# A nanobody against the helical face of an HPr protein

Nonpolar side chains offer a binder plenty of surface to bury but few directional bonds to hold it in place. That is the problem posed by this site on an HPr family phosphocarrier protein from an Oscillospiraceae bacterium: a largely hydrophobic helical face with a few charged residues nearby. All structures and binding effects here come from computed models of the complex, and none is measured.

Target sequence: MICNNKYLYKIELVTAADVLEFVRIATKCGYPVTLVNGNRRLNAKSILGVSMARAAWDEMYVETDFNCYFEFEKFIR

Starting nanobody: QVQLVETGGGSVQAGDSLTLSCAASERLSDDYLVGWYRQVPGKEREPVAALFLDIGFPNYADSVEGRFTISRDNAKNTMYLRMSSLKPEDTAVYYCAAFDQSRRPRKIQYWGQGTQVTVSS

This is the structural model for those sequences.
Amino acid sequence: MICNNKYLYKIELVTAADVLEFVRIATKCGYPVTLVNGNRRLNAKSILGVSMARAAWDEMYVETDFNCYFEFEKFIR
Amino acid sequence: QVQLVETGGGSVQAGDSLTLSCAASERLSDDYLVGWYRQVPGKEREPVAALFLDIGFPNYADSVEGRFTISRDNAKNTMYLRMSSLKPEDTAVYYCAAFDQSRRPRKIQYWGQGTQVTVSS
């Protein structure tokens, strides 16, 4: 679902290595990258934040102002 | 079934160091993410530090990076948070947590009861 003209893709991070790679990709983006779950939001460039979201959240979405499909394609479900 | 017990909290002055311990009632497999959260009354718990047990990778909140160190002693089933250069802003109840990362459909989380850390100016 696209909200407020933002791109939103459901992702899955299966392993600790997926977290590290996801954050690496997000950090190289020249734009903000946000992980969301309903009203919960955190900076996708934060290793701690993404680690904790993966551990605690039942599902995760990556949200951006630009279409980031190809950057995060390996995690999109 | 896993119980986590925090110890090592107390009152210190700004600039001091303190080490928190988290003893687990049984050995945690490498499938766990373990970590420390903190909570100031009236605010949500915030993550402070975490350690992926399978790869031994620590990670930290920006506000504590360079000052805090998370570690584990497998022989004692104990995780530690070494806090240095403490600031009044670090005053909070600190909780140890363990998250079973091997979950197929269910996520299992264990939490300690917390230990108070107070840092005076």

Numbering runs sequentially along each chain rather than following an antibody scheme. Mutations are always in the binder, and each round starts from the running best.

Initially, binder Leu33 in CDR1 and framework residues Tyr37 and Pro47 surround target Met52. In CDR2, Phe52, Ile55, Phe57 and Asn59 cover a patch that includes target Ala16, Val19, Leu20, Ile47 and Leu48. CDR3 meets target Arg54 and Ala55 through Phe99, Gln101 and Lys107.

## The CDR loops along the helices

Round 1 introduces p.Leu33Ile/p.Phe57Trp, and predicted affinity falls sharply. Binder Leu33 normally rests against target Ser51 and Met52, and binder Phe57 against target Leu20 and Ile47, but the variant yields no reliable model of the complex. Both replacements are hydrophobic, which suggests a problem of shape: isoleucine branches closer to the backbone, and tryptophan is bulkier. Either could be responsible.

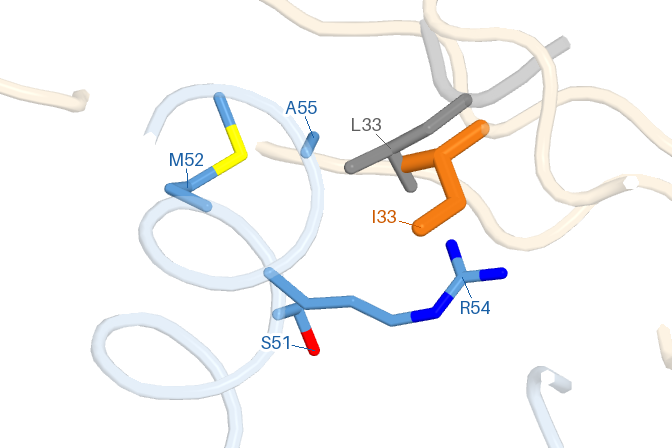
The p.Leu33Ile mutation near target Ser51, Met52, Arg54 and Ala55, with the old side chain gray, the new one orange and target residues blue. Here and below, any dashes link polar atoms that lie close in one sampled model; the description keeps to bonds found in a majority of the models.

In round 2, p.Tyr32Phe is neutral for predicted binding. Neither ring at this CDR1 position makes lasting contact with the target, so the hydroxyl appears dispensable. The running best is unchanged.

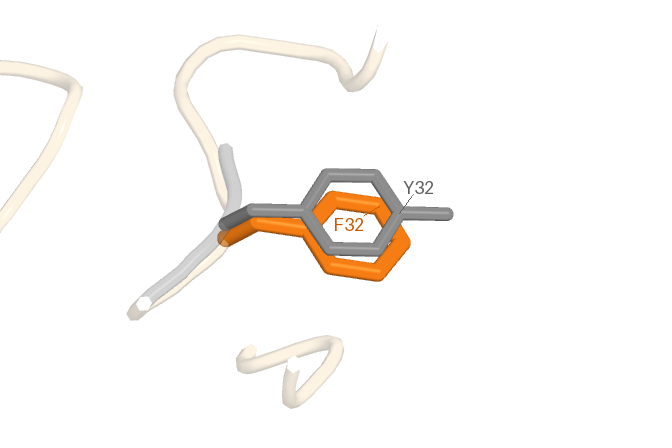
The p.Tyr32Phe mutation, with no target residue near enough to draw.

With p.Asn59Ser/p.Gln109Asn in round 3, the modelled grip neither tightens nor loosens appreciably. Binder Ser59 lies against target Ile47 and Leu48 just as asparagine does, while shortening CDR3 residue 109 removes only a glancing contact with target Ala56. Neither mutation is kept.

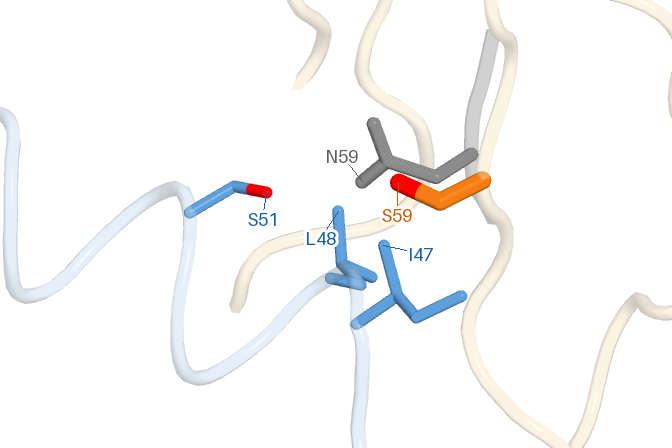
The p.Asn59Ser mutation beside target Ile47, Leu48 and Ser51.

Round 4 tests p.Phe52Tyr/p.Phe99Glu, which shows a large loss of predicted affinity against the running best. Binder Phe52 covers target Ala16, Val19 and Ser51, and binder Phe99 covers target Ala55. The variant cannot be placed with confidence. Adding a hydroxyl or a charge to these mostly nonpolar contacts plausibly costs hydration without compensation, though the two effects cannot be separated.

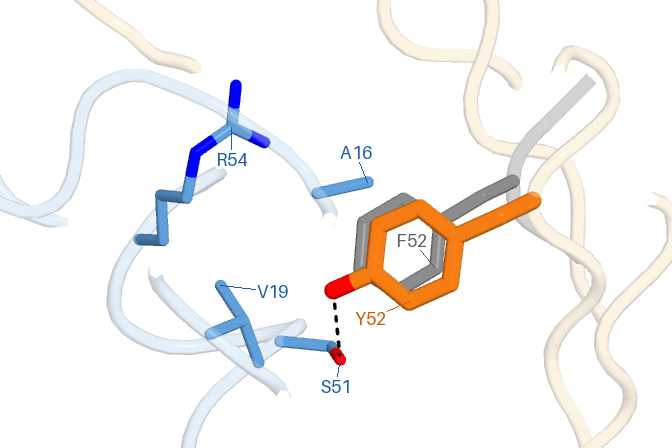
The p.Phe52Tyr mutation near target Ala16, Val19, Ser51 and Arg54.

## Around target Leu48 and Met52

With p.Gly35Ser/p.Asn59Thr in round 5, the binder is expected to bind much better. Ser35 in CDR1 reaches target Met52, where glycine has no stable contact. Binder Thr59 keeps the contacts with target Ile47 and Leu48 and adds a hydrogen bond to the Leu48 backbone. Threonine seems well suited here, offering a methyl to the aliphatic side chains and a hydroxyl to the main chain. The gain belongs to the pair, and both mutations enter the running best.

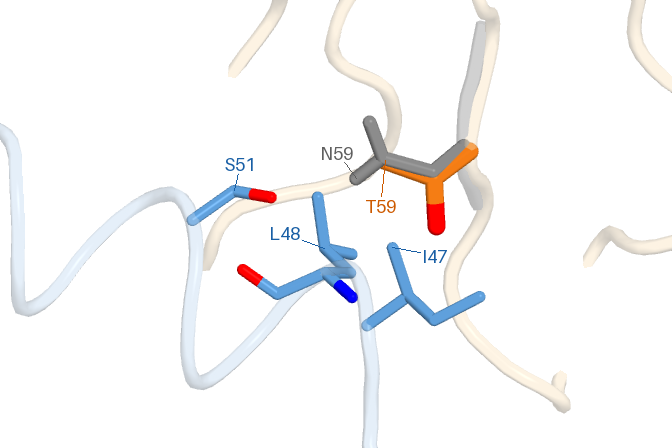
The p.Asn59Thr mutation beside target Ile47, Leu48 and Ser51.

Round 6 evaluates p.Leu33Tyr/p.Arg106Gln, which badly hurts predicted binding and leaves no dependable bound arrangement. Binder Leu33 adjoins target Ser51 and Met52, whereas Arg106 in CDR3 has no persistent partner at this stage. Crowding by the tyrosine ring is a reasonable suspicion, but the loss of arginine may also contribute.

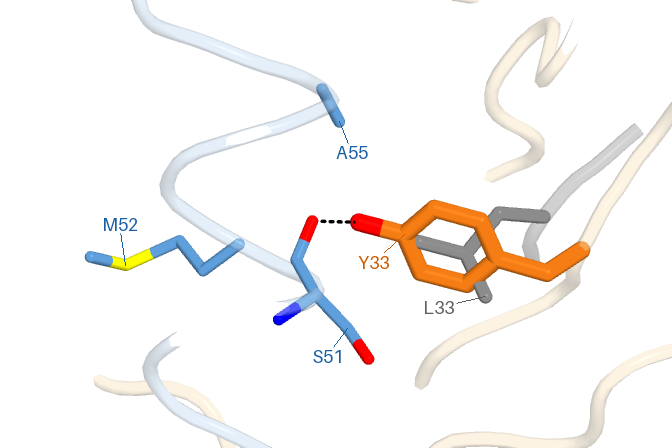
The p.Leu33Tyr mutation near target Ser51, Met52 and Ala55.

Round 7 brings p.Thr59Asn/p.Phe99Tyr, and predicted affinity drops. Restoring binder Asn59 removes the hydrogen bond to the backbone of target Leu48. Binder Tyr99 bonds to the backbone of target Ala55 but gives up the contact that Phe99 now makes with target Met52. The new bond apparently cannot cover these losses, and the running best stands.

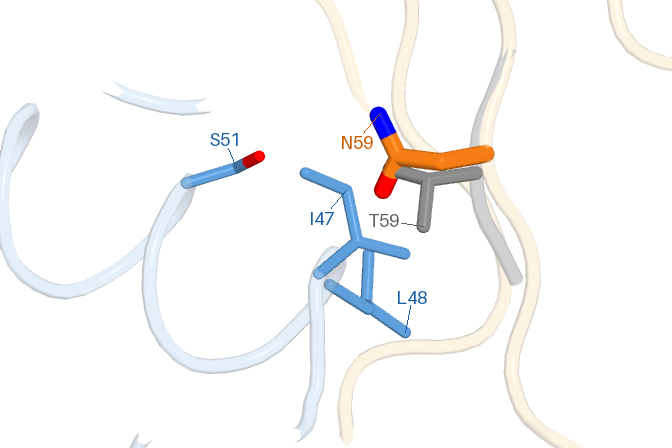
The p.Thr59Asn mutation beside target Ile47, Leu48 and Ser51.

In round 8, p.Phe57Ala/p.Phe99Leu greatly weakens computed binding, with no trustworthy complex to inspect. The variant removes the binder's ring against target Leu20 and Ile47 as well as its ring against target Met52 and Ala55. Smaller side chains probably leave these surfaces poorly covered, although the share of each is unknown.

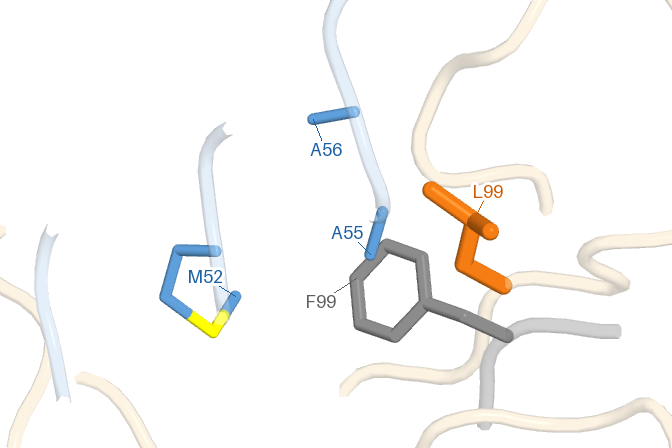
The p.Phe99Leu mutation near target Met52, Ala55 and Ala56.

## CDR2 and CDR3 near target Ala16 and Arg54

With p.Phe52Leu/p.Asp54Asn in round 9, the modelled hold on the target stays about the same. Binder Leu52 retains target Ala16 but no longer reaches Val19 or Ser51, and Asn54 in CDR2 only grazes that alanine, as aspartate does. This hints that binder position 52 need not be aromatic. The pair is not carried forward.

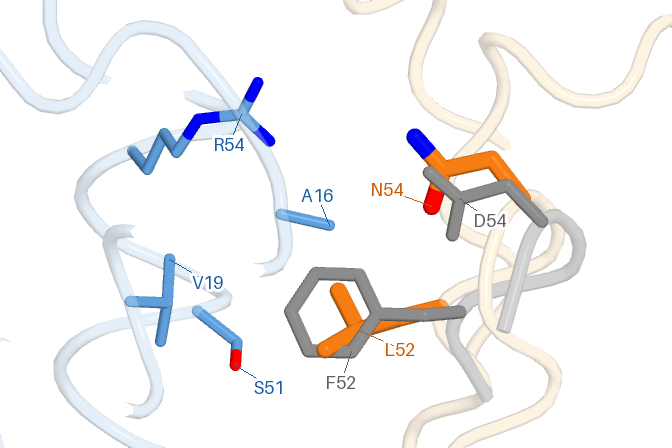
The p.Phe52Leu/p.Asp54Asn mutations near target Ala16, Val19, Ser51 and Arg54.

Compared with the running best, p.Arg106Val in round 10 shows a loss of predicted affinity. Valine touches target Ala55, where the arginine has no regular contact. Binder Arg104 also gains a hydrogen bond to the backbone of target Arg54, and binder Pro105 meets target Asp58. These added contacts do not explain the decline.

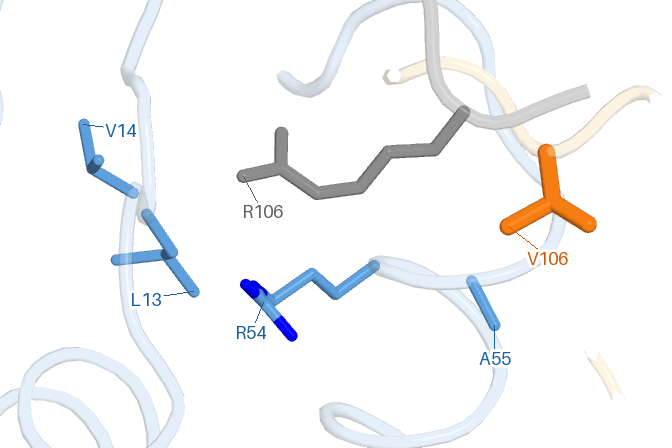
The p.Arg106Val mutation near target Leu13, Val14, Arg54 and Ala55.

With p.Phe52Met in round 11, the binder is predicted to bind better. The methionine keeps target Ala16 and reaches Leu20 in place of Val19 and Ser51, while binder Leu33 gains contact with target Ala55. A long, flexible side chain may settle into this patch more easily than a rigid ring or the shorter leucine. As the only mutation, it earns the credit and joins the running best.

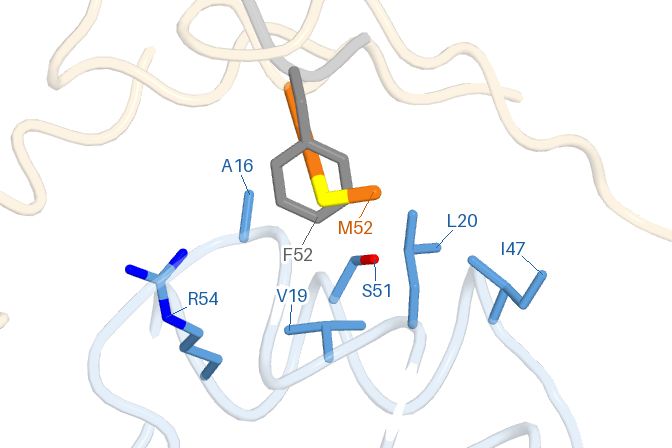
The p.Phe52Met mutation among target Ala16, Val19, Leu20, Ile47, Ser51 and Arg54.

Round 12 evaluates p.Gly56Asp, which neither helps nor hurts predicted binding. This CDR2 position does not engage the target with either residue. A close approach between the positive charges of binder Arg106 and target Arg54 disappears without evident benefit, and glycine stays.

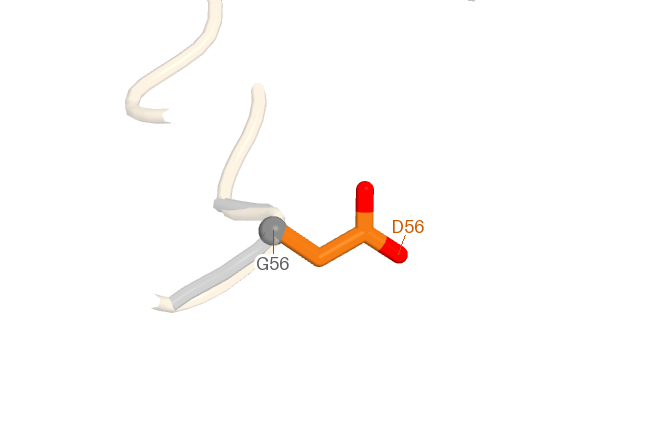
The p.Gly56Asp mutation, with no target residue within drawing range.

## Target Met52 and the charged rim

Round 13 introduces p.Leu33Val/p.Ser35Leu, and predicted affinity falls steeply. Binder Leu33 spans target Ser51, Met52 and Ala55, but valine merely brushes Ala55. Binder Leu35 still touches target Met52, yet binder Tyr37 and Phe99 both lose it. The pair seems to put bulk in the wrong place, breaking up the enclosure around the methionine.

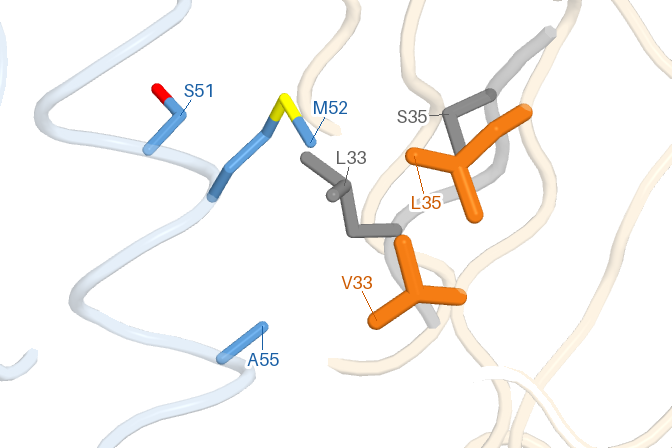
The p.Leu33Val/p.Ser35Leu mutations near target Ser51, Met52 and Ala55.

In round 14, p.Phe99Val hurts computed binding. Valine loses target Met52 and scarcely reaches Ala55. Binder Ser35 also loses that methionine, and a salt bridge between binder Arg104 and target Glu12 disappears. Relief of the like-charge approach between binder Arg106 and target Arg54 does not make up for this. The single mutation suggests that the ring supports neighbouring contacts as well as its own.

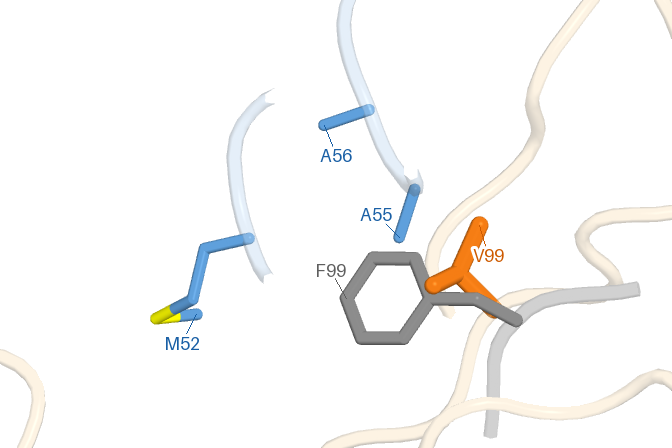
The p.Phe99Val mutation near target Met52, Ala55 and Ala56.

With p.Ala50Ile/p.Arg106Lys in round 15, the modelled grip loosens greatly. Ile50 in CDR2 presses against target Leu48 and Met52, which alanine only skims, and binder Lys106 avoids target Arg54 without finding a partner. Meanwhile, binder Leu33 loses target Ala55, Ser35 loses target Met52, and Thr59 loses its bond to target Leu48. Isoleucine may wedge the surfaces apart, though an effect of the lysine cannot be excluded.

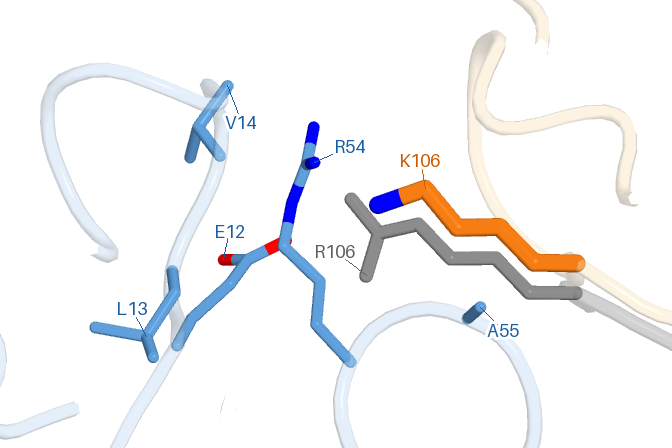
The p.Arg106Lys mutation near target Glu12, Leu13, Val14, Arg54 and Ala55.

Against the running best, p.Leu28Ile/p.Asp54Glu in round 16 shows a gain in predicted affinity. CDR1 position 28 stays clear of the target. Binder Asp54 only grazes target Ala16, whereas Glu54, one methylene longer, lies against it, hydrogen-bonds to its backbone and forms a salt bridge with target Arg54. Binder Met52 adds target Ser51, binder Pro47 loses target Met52, and the like-charge approach at binder Arg106 disappears. Glutamate is the likelier source of the gain, though it is not tested alone. Both mutations are kept.

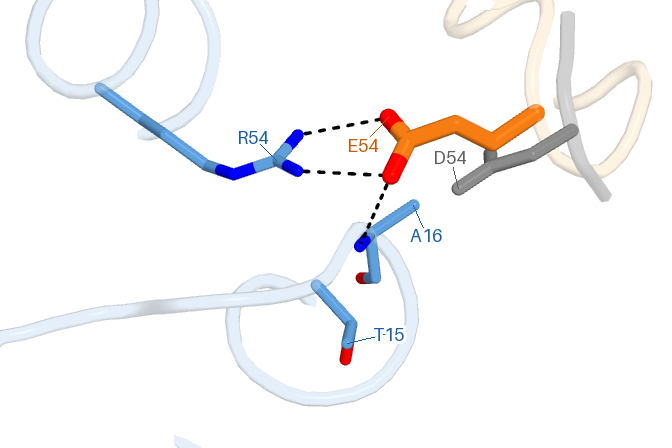
The p.Asp54Glu mutation beside target Thr15, Ala16 and Arg54.

## The assembled interface

The best design carries p.Leu28Ile/p.Gly35Ser/p.Phe52Met/p.Asp54Glu/p.Asn59Thr. Its complex is modelled with confidence, and it is predicted to bind far better than the starting nanobody.

Final sequence: QVQLVETGGGSVQAGDSLTLSCAASERISDDYLVSWYRQVPGKEREPVAALMLEIGFPTYADSVEGRFTISRDNAKNTMYLRMSSLKPEDTAVYYCAAFDQSRRPRKIQYWGQGTQVTVSS

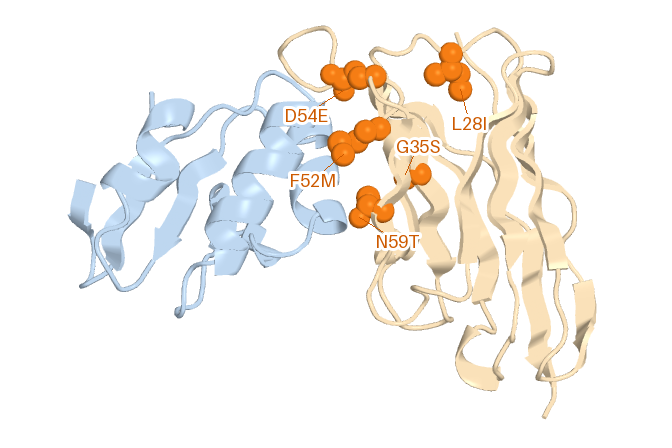
The whole final complex, with the target pale blue, the binder pale orange and side chains that differ from the start shown as orange spheres.

## What the target wants from a binder

The predictions favor a closely fitted enclosure around target Met52, built from binder Leu33, a small Ser35, Tyr37 and the large nonpolar ring of Phe99, with position 50 left small. On the adjoining patch, they favor a flexible methionine at binder position 52 over target Ala16, Val19, Leu20 and Ser51, with binder Phe57 retained against target Leu20 and Ile47.

The favored polar groups have definite partners: binder Thr59 bonds to the backbone of target Leu48, and binder Glu54 reaches both the backbone of target Ala16 and the charge of target Arg54. Binder Arg106 also appears worth keeping. Every variant replacing it fares worse, and in the final model it lies along target Ala55 to Asp58 and hydrogen-bonds to the backbone of target Arg54.

The models argue against shrinking binder Phe99 and, less directly because the mutations come in pairs, against reshaping positions 33 and 57, enlarging 35 or 50, or putting a charge at 99. At this site, a new contact is of doubtful value if it displaces those around it.